The target is a DUF2267 domain-containing protein from Hyphomicrobiales.

Target sequence: MNEIISRIAAAAGISEETALEAVTIILNFLKKDGPQEEVDKVIAAMPGAENLVSAEERGGGMLGNMLGGAMGAMGALNKLTSAGLDMGEIQTVTRELVKVAREHAGDEIVDKVIDGIPGLGQIV

Starting minibinder: DDEDDEIITLAFLIRLLLAAIRALRLEGPGSEETRRKIRRYERMAEEFAEELEREIRRRRRKKKKKQ

Predicted complex (target, then binder):
Amino acid sequence: MNEIISRIAAAAGISEETALEAVTIILNFLKKDGPQEEVDKVIAAMPGAENLVSAEERGGGMLGNMLGGAMGAMGALNKLTSAGLDMGEIQTVTRELVKVAREHAGDEIVDKVIDGIPGLGQIV
Amino acid sequence: DDEDDEIITLAFLIRLLLAAIRALRLEGPGSEETRRKIRRYERMAEEFAEELEREIRRRRRKKKKKQ
């Protein structure tokens, strides 16, 4: 995992600490709101990524009956901007994470993860 | 390929922003702070969409030359 974080940090021009925080935020969003089987395969394929996606929602669940997954995207964006990333840095971190995920998990699974993120065009 | 990764990344970020906007709107008649967040995210989504459009156009140009 350290080499993955170092690669992403270098590409985005940010510290490794910031890159680790950004990747943690993105992976936890995908774990919570993405297609679970495909996301789990990607996380299992990347060394050490499983350590980043533990138990984030434990404390948060005490305050709320939030609207489930609808709040996940808002929370992720708030966390990323609070960590100090601008639009360009978020774009670069995400792009490099996609590349790394493809290298470890393969193109097909990564494409399914991205295509399977809930589209809000579906009406219940 | 790297061009596909850029398109996929932009599509993901646009989807993330649209989901965030929907979540903010579902909180009810928003405060001024909520409206400012919605407009910020809309602006970001527009900028990414313009970049995505440029990447799609570049990809179509390559297909034309190959044919």

Every structure and outcome here reflects a prediction model's view of the interface, not a lab measurement.

Round 1 makes two mutations in the binder, Asp5→Val + Glu53→Ala. Asp5, on the first helix, forms a salt bridge with target Arg102, while Glu53, on the second, has no lasting contact with the target. If both are made, binding is likely to be better, and this design becomes the current lead. Val5 rests against target Val98, Lys99 and Arg102, and Ala53 finds no partner. Nonpolar packing may be worth more here than the salt bridge, though the two mutations can't be judged separately.

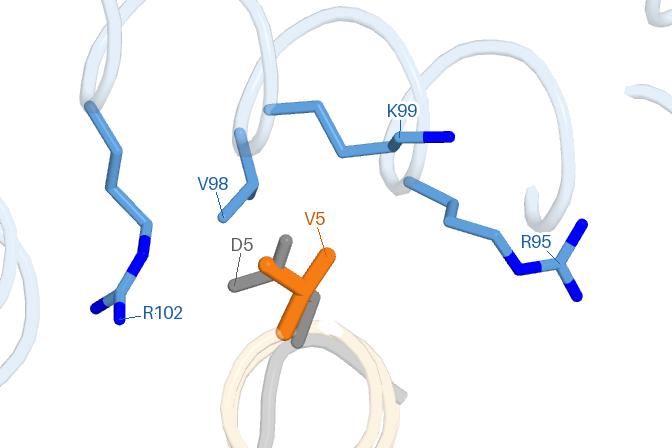
Binder Asp5→Val, with the old side chain in gray, the new one in orange, and target Arg95, Val98, Lys99 and Arg102 in blue. These views use one predicted model apiece and draw its polar contacts as dashes; the description keeps to bonds found in a majority of the models.

Round 2 tries Ile8→Lys + Leu16→Gln on the first helix, where Ile8 touches target Val98 and Ile114 and Leu16 meets target Phe29. Binding drops sharply, per the model, which can no longer place the binder with confidence. A charge and an amide are probably costly to bury against such greasy surfaces.

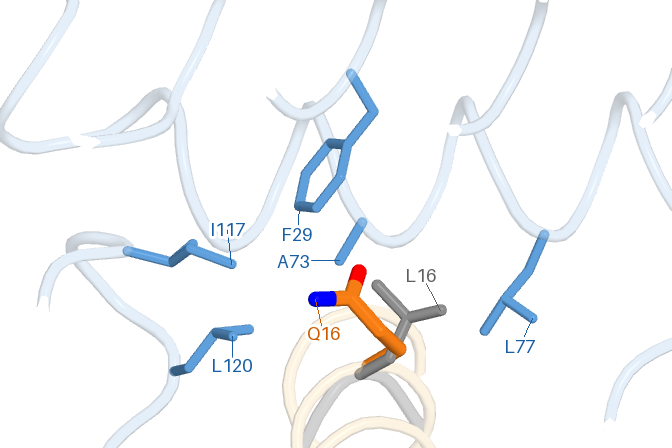
Binder Leu16→Gln, overlaid on the earlier design's pose, with target Phe29, Ala73, Leu77, Ile117 and Leu120.

Round 3 combines Leu13→Glu + Arg40→Leu + Tyr41→Phe. Leu13 lies against target Gln91; on the second helix, Tyr41 touches target Leu77 and Arg40 has no regular partner. For this variant, we'd expect binding to be far weaker than the current lead's. No reliable pose emerges. Putting a carboxylate into a packed position is a plausible cause, but any of the three could contribute.

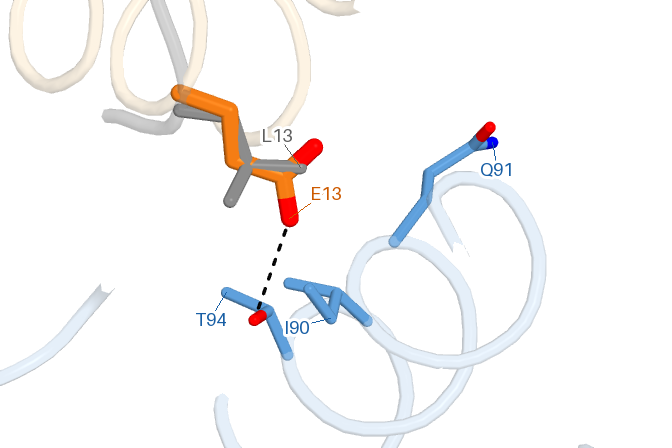
Binder Leu13→Glu beside target Ile90, Gln91 and Thr94.

In round 4, Leu13→Phe + Leu16→His replaces the leucines that meet target Gln91 and Phe29. Basically, the pair pushes predicted binding steeply downward. The binder's placement becomes uncertain, perhaps because rigid rings fit poorly where the leucines sat, and histidine brings polarity as well.

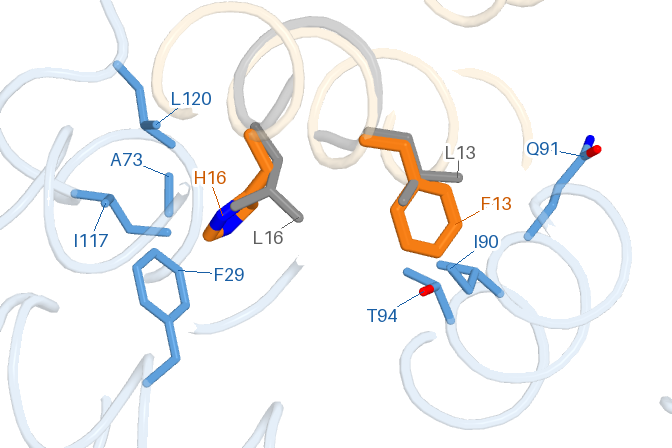
Binder Leu13→Phe + Leu16→His, overlaid on the earlier design's pose, near target Phe29, Ala73, Ile90 and Gln91.

Round 5 moves to the second helix with Tyr41→Arg + Glu51→Trp. Tyr41 leans on target Leu77, and Glu51 has no consistent contact in the current lead. The prediction is that these mutations may render the binder far less potent at binding the target. There is no trustworthy pose to inspect, but arginine could be a poor partner for leucine, or the bulky tryptophan could be hard to accommodate.

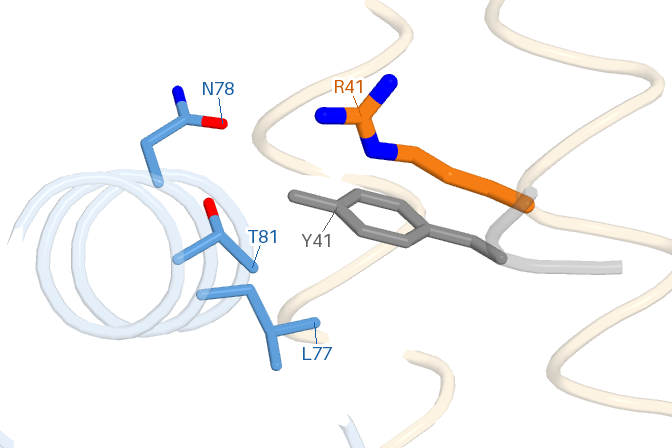
Binder Tyr41→Arg, overlaid on the earlier design's pose, with target Leu77, Asn78 and Thr81.

Round 6 brings Arg40→Glu + Tyr41→Phe + Phe48→Ile. Arg40 has no steady hold on the target, whereas Tyr41 and Phe48 cover target Leu77 and Met87. If all three are made, binding is predicted to be much poorer. The model can't settle on a complex. Tyr41→Phe has now appeared in two large setbacks, but never alone, so the missing hydroxyl is only one suspect alongside the charge reversal and the lost ring at 48.

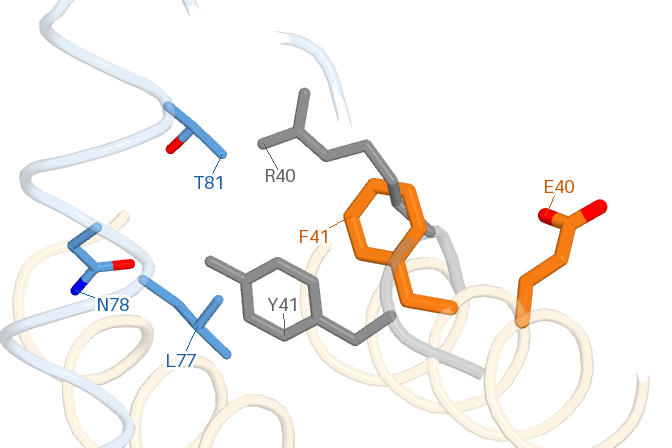
Binder Arg40→Glu + Tyr41→Phe, overlaid on the earlier design's pose, with target Leu77, Asn78 and Thr81.

Round 7 tries Asp4→Ala, changing a residue near the start of the first helix that only grazes target Arg102. Binding rises, per the model, and the mutation is kept. Ala4 is just as peripheral, while binder Ala19 gains contact with target Ala73 and binder Leu17 loses target Leu77. These contacts don't clearly explain the gain; alanine's preference for helices may help.

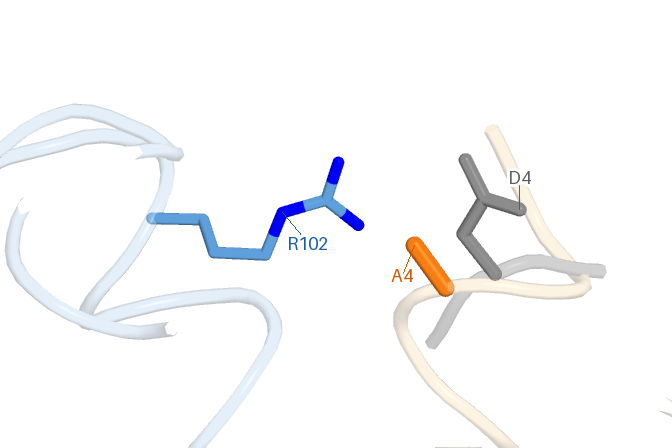
Binder Asp4→Ala next to target Arg102.

Round 8 is Val5→Glu + Arg15→Gly + Leu18→Asn, all on the first helix. Val5 touches target Val98, Lys99 and Arg102. Arg15 lies along target Ile117, Pro118 and Leu120 and hydrogen-bonds to the Pro118 backbone, while Leu18 has no persistent partner. We'd expect this variant to bind far more weakly than the current lead. Its pose is unreliable. Lost packing could be responsible, as could a helix weakened by glycine and asparagine.

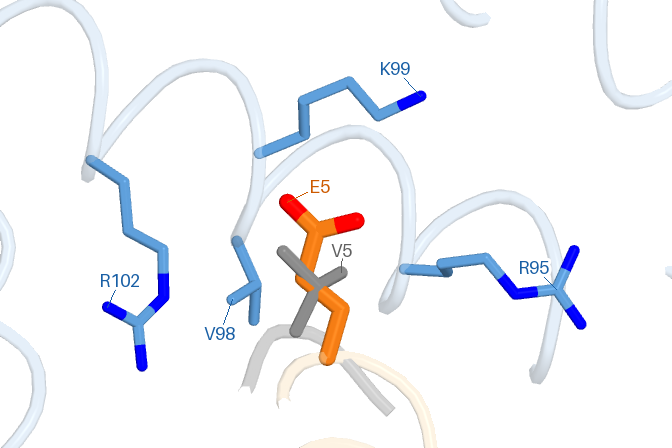
Binder Val5→Glu among target Arg95, Val98, Lys99 and Arg102.

Round 9, Val5→Tyr + Thr9→Glu, changes the same valine beside target Val98, plus the threonine one turn along that meets target Thr94 and Arg95. In short, this sends computed binding a long way down. No convincing arrangement is found. Both sites may need compact side chains, even though glutamate near a target arginine looks attractive on paper.

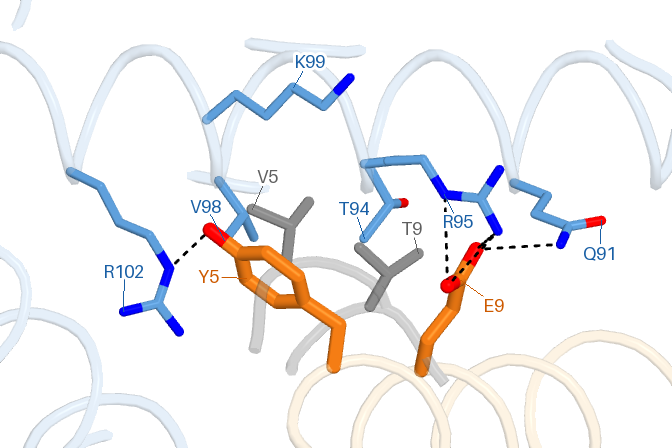
Binder Val5→Tyr + Thr9→Glu with target Gln91, Thr94, Arg95, Val98, Lys99 and Arg102.

Round 10 introduces Ala19→Gly + Arg22→Glu + Arg59→Tyr. Ala19 touches target Ala73, and neither arginine reliably reaches the target. By the model's estimate, the trio may make the binder more potent at binding, and it becomes the current lead. Tyr59, on the second helix, hydrogen-bonds to target Asp111 and rests on target Ile114. Glu22 meets target Met74, which Gly19 only brushes, and binder Ile7 and Ile8 pick up target Ile114 and Val113, respectively. A broader grip around Ile114 could explain the gain, though no single mutation can claim it.

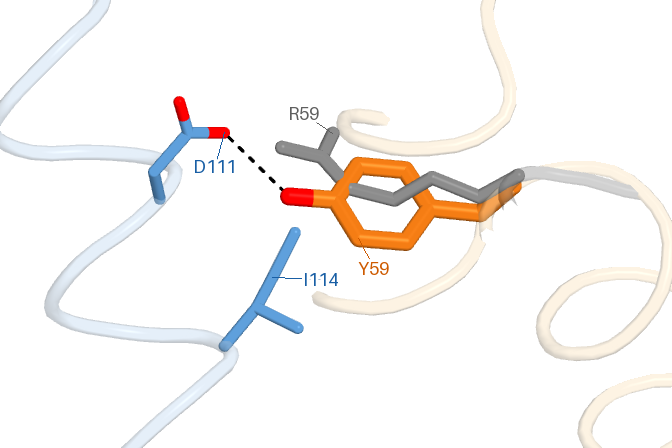
Binder Arg59→Tyr, with the old binder overlaid on the new pose, beside target Asp111 and Ile114.

Round 11 tests Arg15→Phe. In the current lead, Arg15 lies against target Phe29 and forms a salt bridge with target Asp33. If this swap is made, modelled binding is likely to be poorer. Phe15 keeps the Phe29 contact but cannot pair with the aspartate. A large nonpolar ring may be a bad match for this partly charged spot.

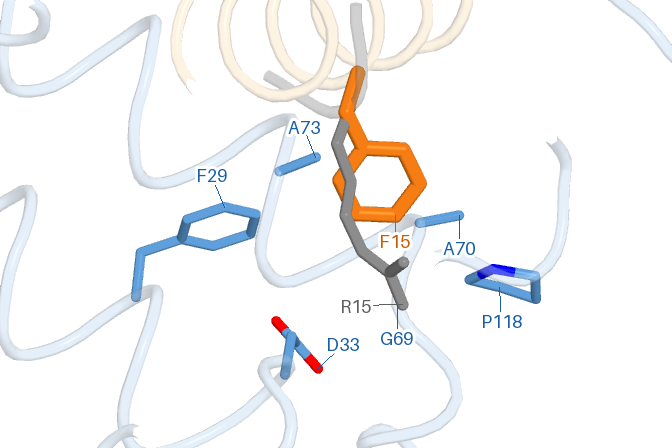
Binder Arg15→Phe near target Phe29, Asp33, Ala73 and Pro118.

Round 12 tries Leu13→Ser + Tyr59→Ile. Leu13 contacts target Ile90 and Gln91, and Tyr59 holds target Asp111 and Ile114. Binding drops, according to the model. Ser13 hydrogen-bonds to Gln91 but no longer reaches Ile90, and Ile59 loses both partners. The pose shifts, with binder Ile7 and Ile8 giving up some packing. The new hydrogen bond apparently can't repay those losses.

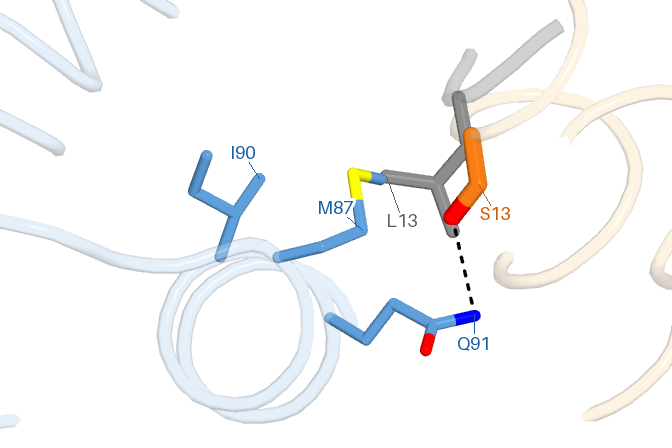
Binder Leu13→Ser beside target Met87, Ile90 and Gln91.

Round 13 makes only Tyr41→Ile, replacing the ring that sits on target Leu77. For this variant, we'd expect weaker binding than the current lead's. Ile41 makes no sustained contact, and binder Ala20 also parts from Leu77. Being hydrophobic seems insufficient here: the position probably needs tyrosine's reach and shape.

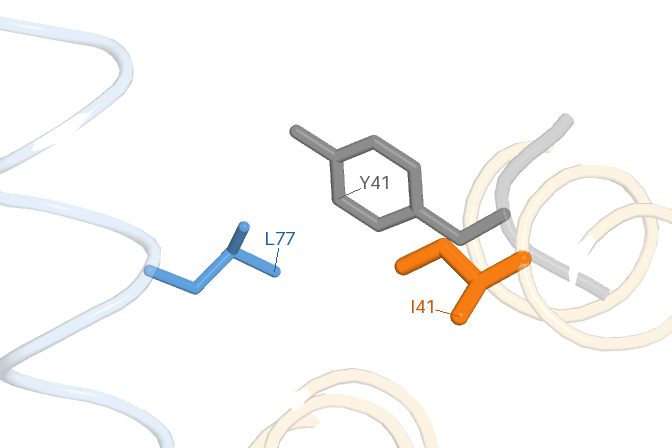
Binder Tyr41→Ile next to target Leu77.

Round 14 combines Arg15→Thr + Ala20→Ser + Ile56→Val. On the target, Arg15 engages Phe29 and Asp33, Ala20 touches Leu77, and Ile56 reaches Leu120 and Ile123 from the second helix. Basically, the set pushes predicted binding upward, and all three are carried forward.

Thr15 just skims target Phe29 and Ala73, Ser20 meets target Met74, and Val56 retains target Ile123. Binder Leu16 gains target Ala73, and binder Glu22 moves from Met74 to target Ala70. Smaller side chains at 15 and 56 may let the helices settle better, although the contacts offer no clear cause. The Asp33 salt bridge appears dispensable in this combination, so its loss may not be the whole story in round 11.

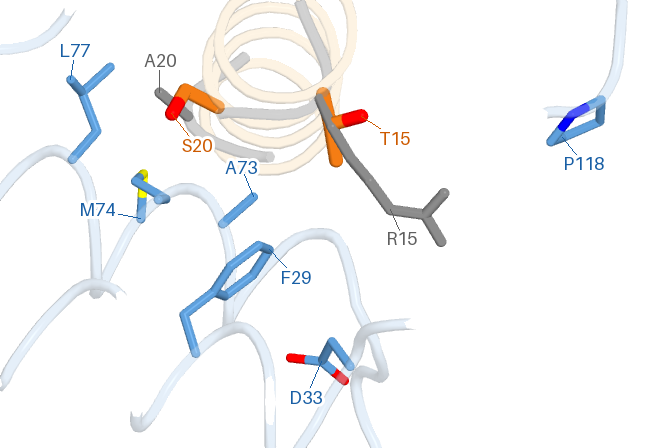
Binder Arg15→Thr + Ala20→Ser with target Phe29, Asp33, Ala73, Met74 and Leu77.

Round 15 is Lys63→His, near the end of the second helix, where the lysine forms a salt bridge with target Asp111. The model suggests this may leave the binder less potent at binding than the current lead. His63 finds no stable partner, and binder Asp1, Ile7 and Ile8 lose contacts too. Shorter and mostly neutral, histidine probably can't replace a long, positive side chain facing that aspartate.

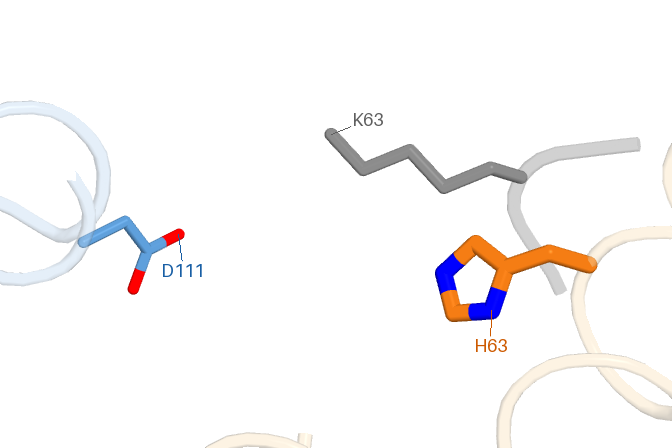
Binder Lys63→His next to target Asp111.

Round 16 pairs Asp1→Glu + Ile8→Ser. Asp1, in the binder's opening loop, hydrogen-bonds through its backbone to target Arg102, and Ile8 nestles among target Val98, Val110, Val113 and Ile114. If both are made, binding is expected to be much poorer. Glu1 hardly reaches Arg102, and Ser8 keeps only Val98 and Ile114. An underfilled hydrophobic pocket is the likeliest reason, consistent with round 2, though neither round changes Ile8 alone.

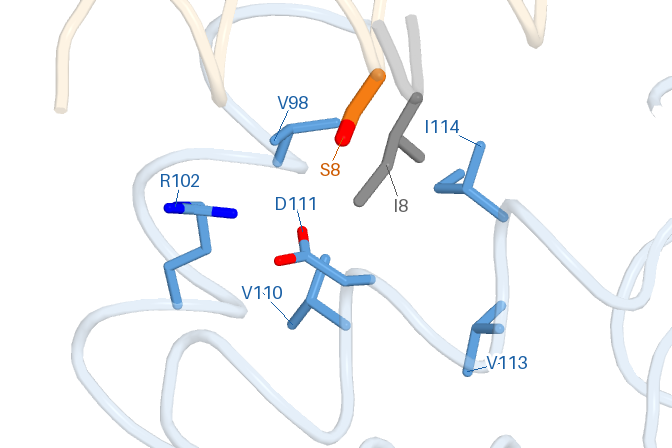
Binder Ile8→Ser among target Val98, Val110, Val113 and Ile114.

Round 17 tries Ala4→Arg + Leu17→Tyr. Ala4 makes only glancing contact with target Val110 and Ile114, while Leu17 rests on target Met87. Binding falls steeply, per the model. Arg4 gains a salt bridge to target Asp111 but also presses against the like-charged target Arg102. Tyr17 meets target Leu77 instead of Met87, and binder Asp1, Ile7 and Ile8 lose contacts. Charge repulsion, added bulk or both may outweigh the new bridge.

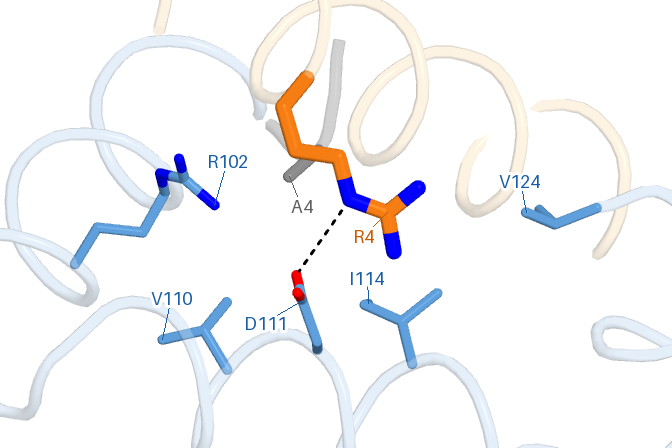
Binder Ala4→Arg with target Arg102, Val110, Asp111, Ile114 and Val124.

Round 18 makes Asp1→Ser + Tyr59→Arg. Asp1 has its backbone hydrogen bond to target Arg102, and Tyr59 bonds to target Asp111 while covering target Ile114. For this variant, we'd expect stronger binding than the current lead's, so it takes over. Ser1 preserves the backbone bond, and Arg59 forms a salt bridge with Asp111 while still lying on Ile114. Charge pairing plausibly helps, though Ser1 may contribute. The starting design had this same arginine without a lasting contact, so its value seems to depend on the surrounding changes.

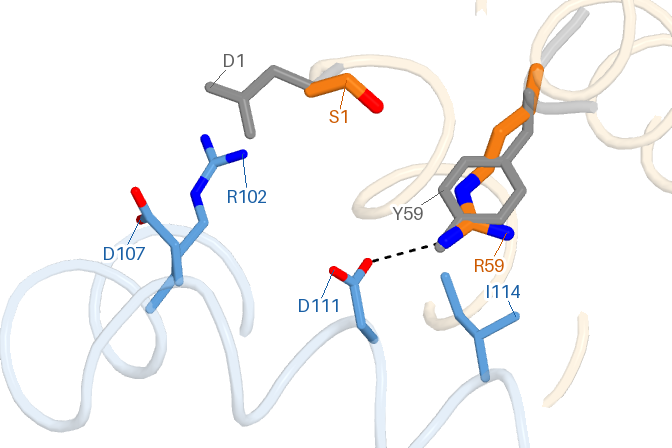
Binder Asp1→Ser + Tyr59→Arg with target Arg102, Asp107, Asp111 and Ile114.

The round 18 design is the best overall, with a confidently modelled interface and far better predicted binding than the start. It carries Asp1→Ser + Asp4→Ala + Asp5→Val + Arg15→Thr + Ala19→Gly + Ala20→Ser + Arg22→Glu + Glu53→Ala + Ile56→Val.

Final sequence: SDEAVEIITLAFLITLLLGSIEALRLEGPGSEETRRKIRRYERMAEEFAEELAREVRRRRRKKKKKQ

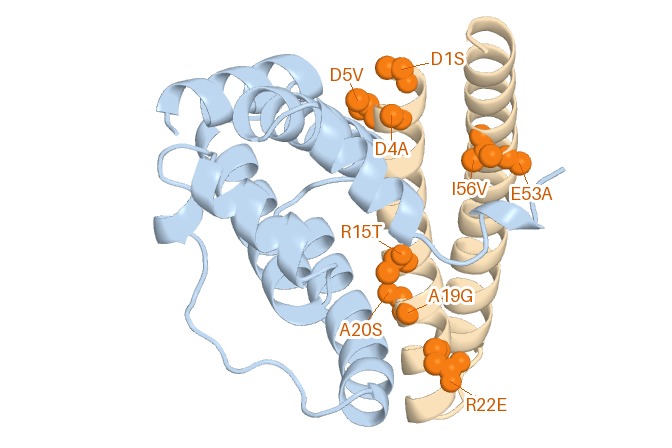
The whole final complex, with the target in pale blue, the binder in pale orange, and side chains that differ from the start as orange spheres.

For this target, the predictions favor a closely fitted, mostly nonpolar face on the binder's first helix. Compact Val5 and Thr9 lie along the target helix bearing Thr94, Arg95 and Val98. Binder Ile8 fills the pocket of Val98, Val110, Val113 and Ile114, while leucines at 13, 16 and 17 cover target Ile90, Phe29 and Met87. Binder Phe12, never varied, sits against target Ile26, Phe29, Leu30 and Thr94. Small residues do well at binder positions 4 and 15.

On the second helix, the predictions favor tyrosine at 41 to reach target Leu77, and long, positive side chains at 59 and 63 near target Asp111. Nonpolar residues complete the face, with binder Met44 and Phe48 on target Met87, and binder Ala53 and Val56 on target Ile123.

The clearest things to avoid, each tested alone, are phenylalanine at 15, isoleucine at 41 and histidine at 63. With less certainty, the combined mutations also argue against polar or charged residues at 8, 13 and 16, bulky or acidic replacements at 5 and 9, and a positive charge crowded against target Arg102.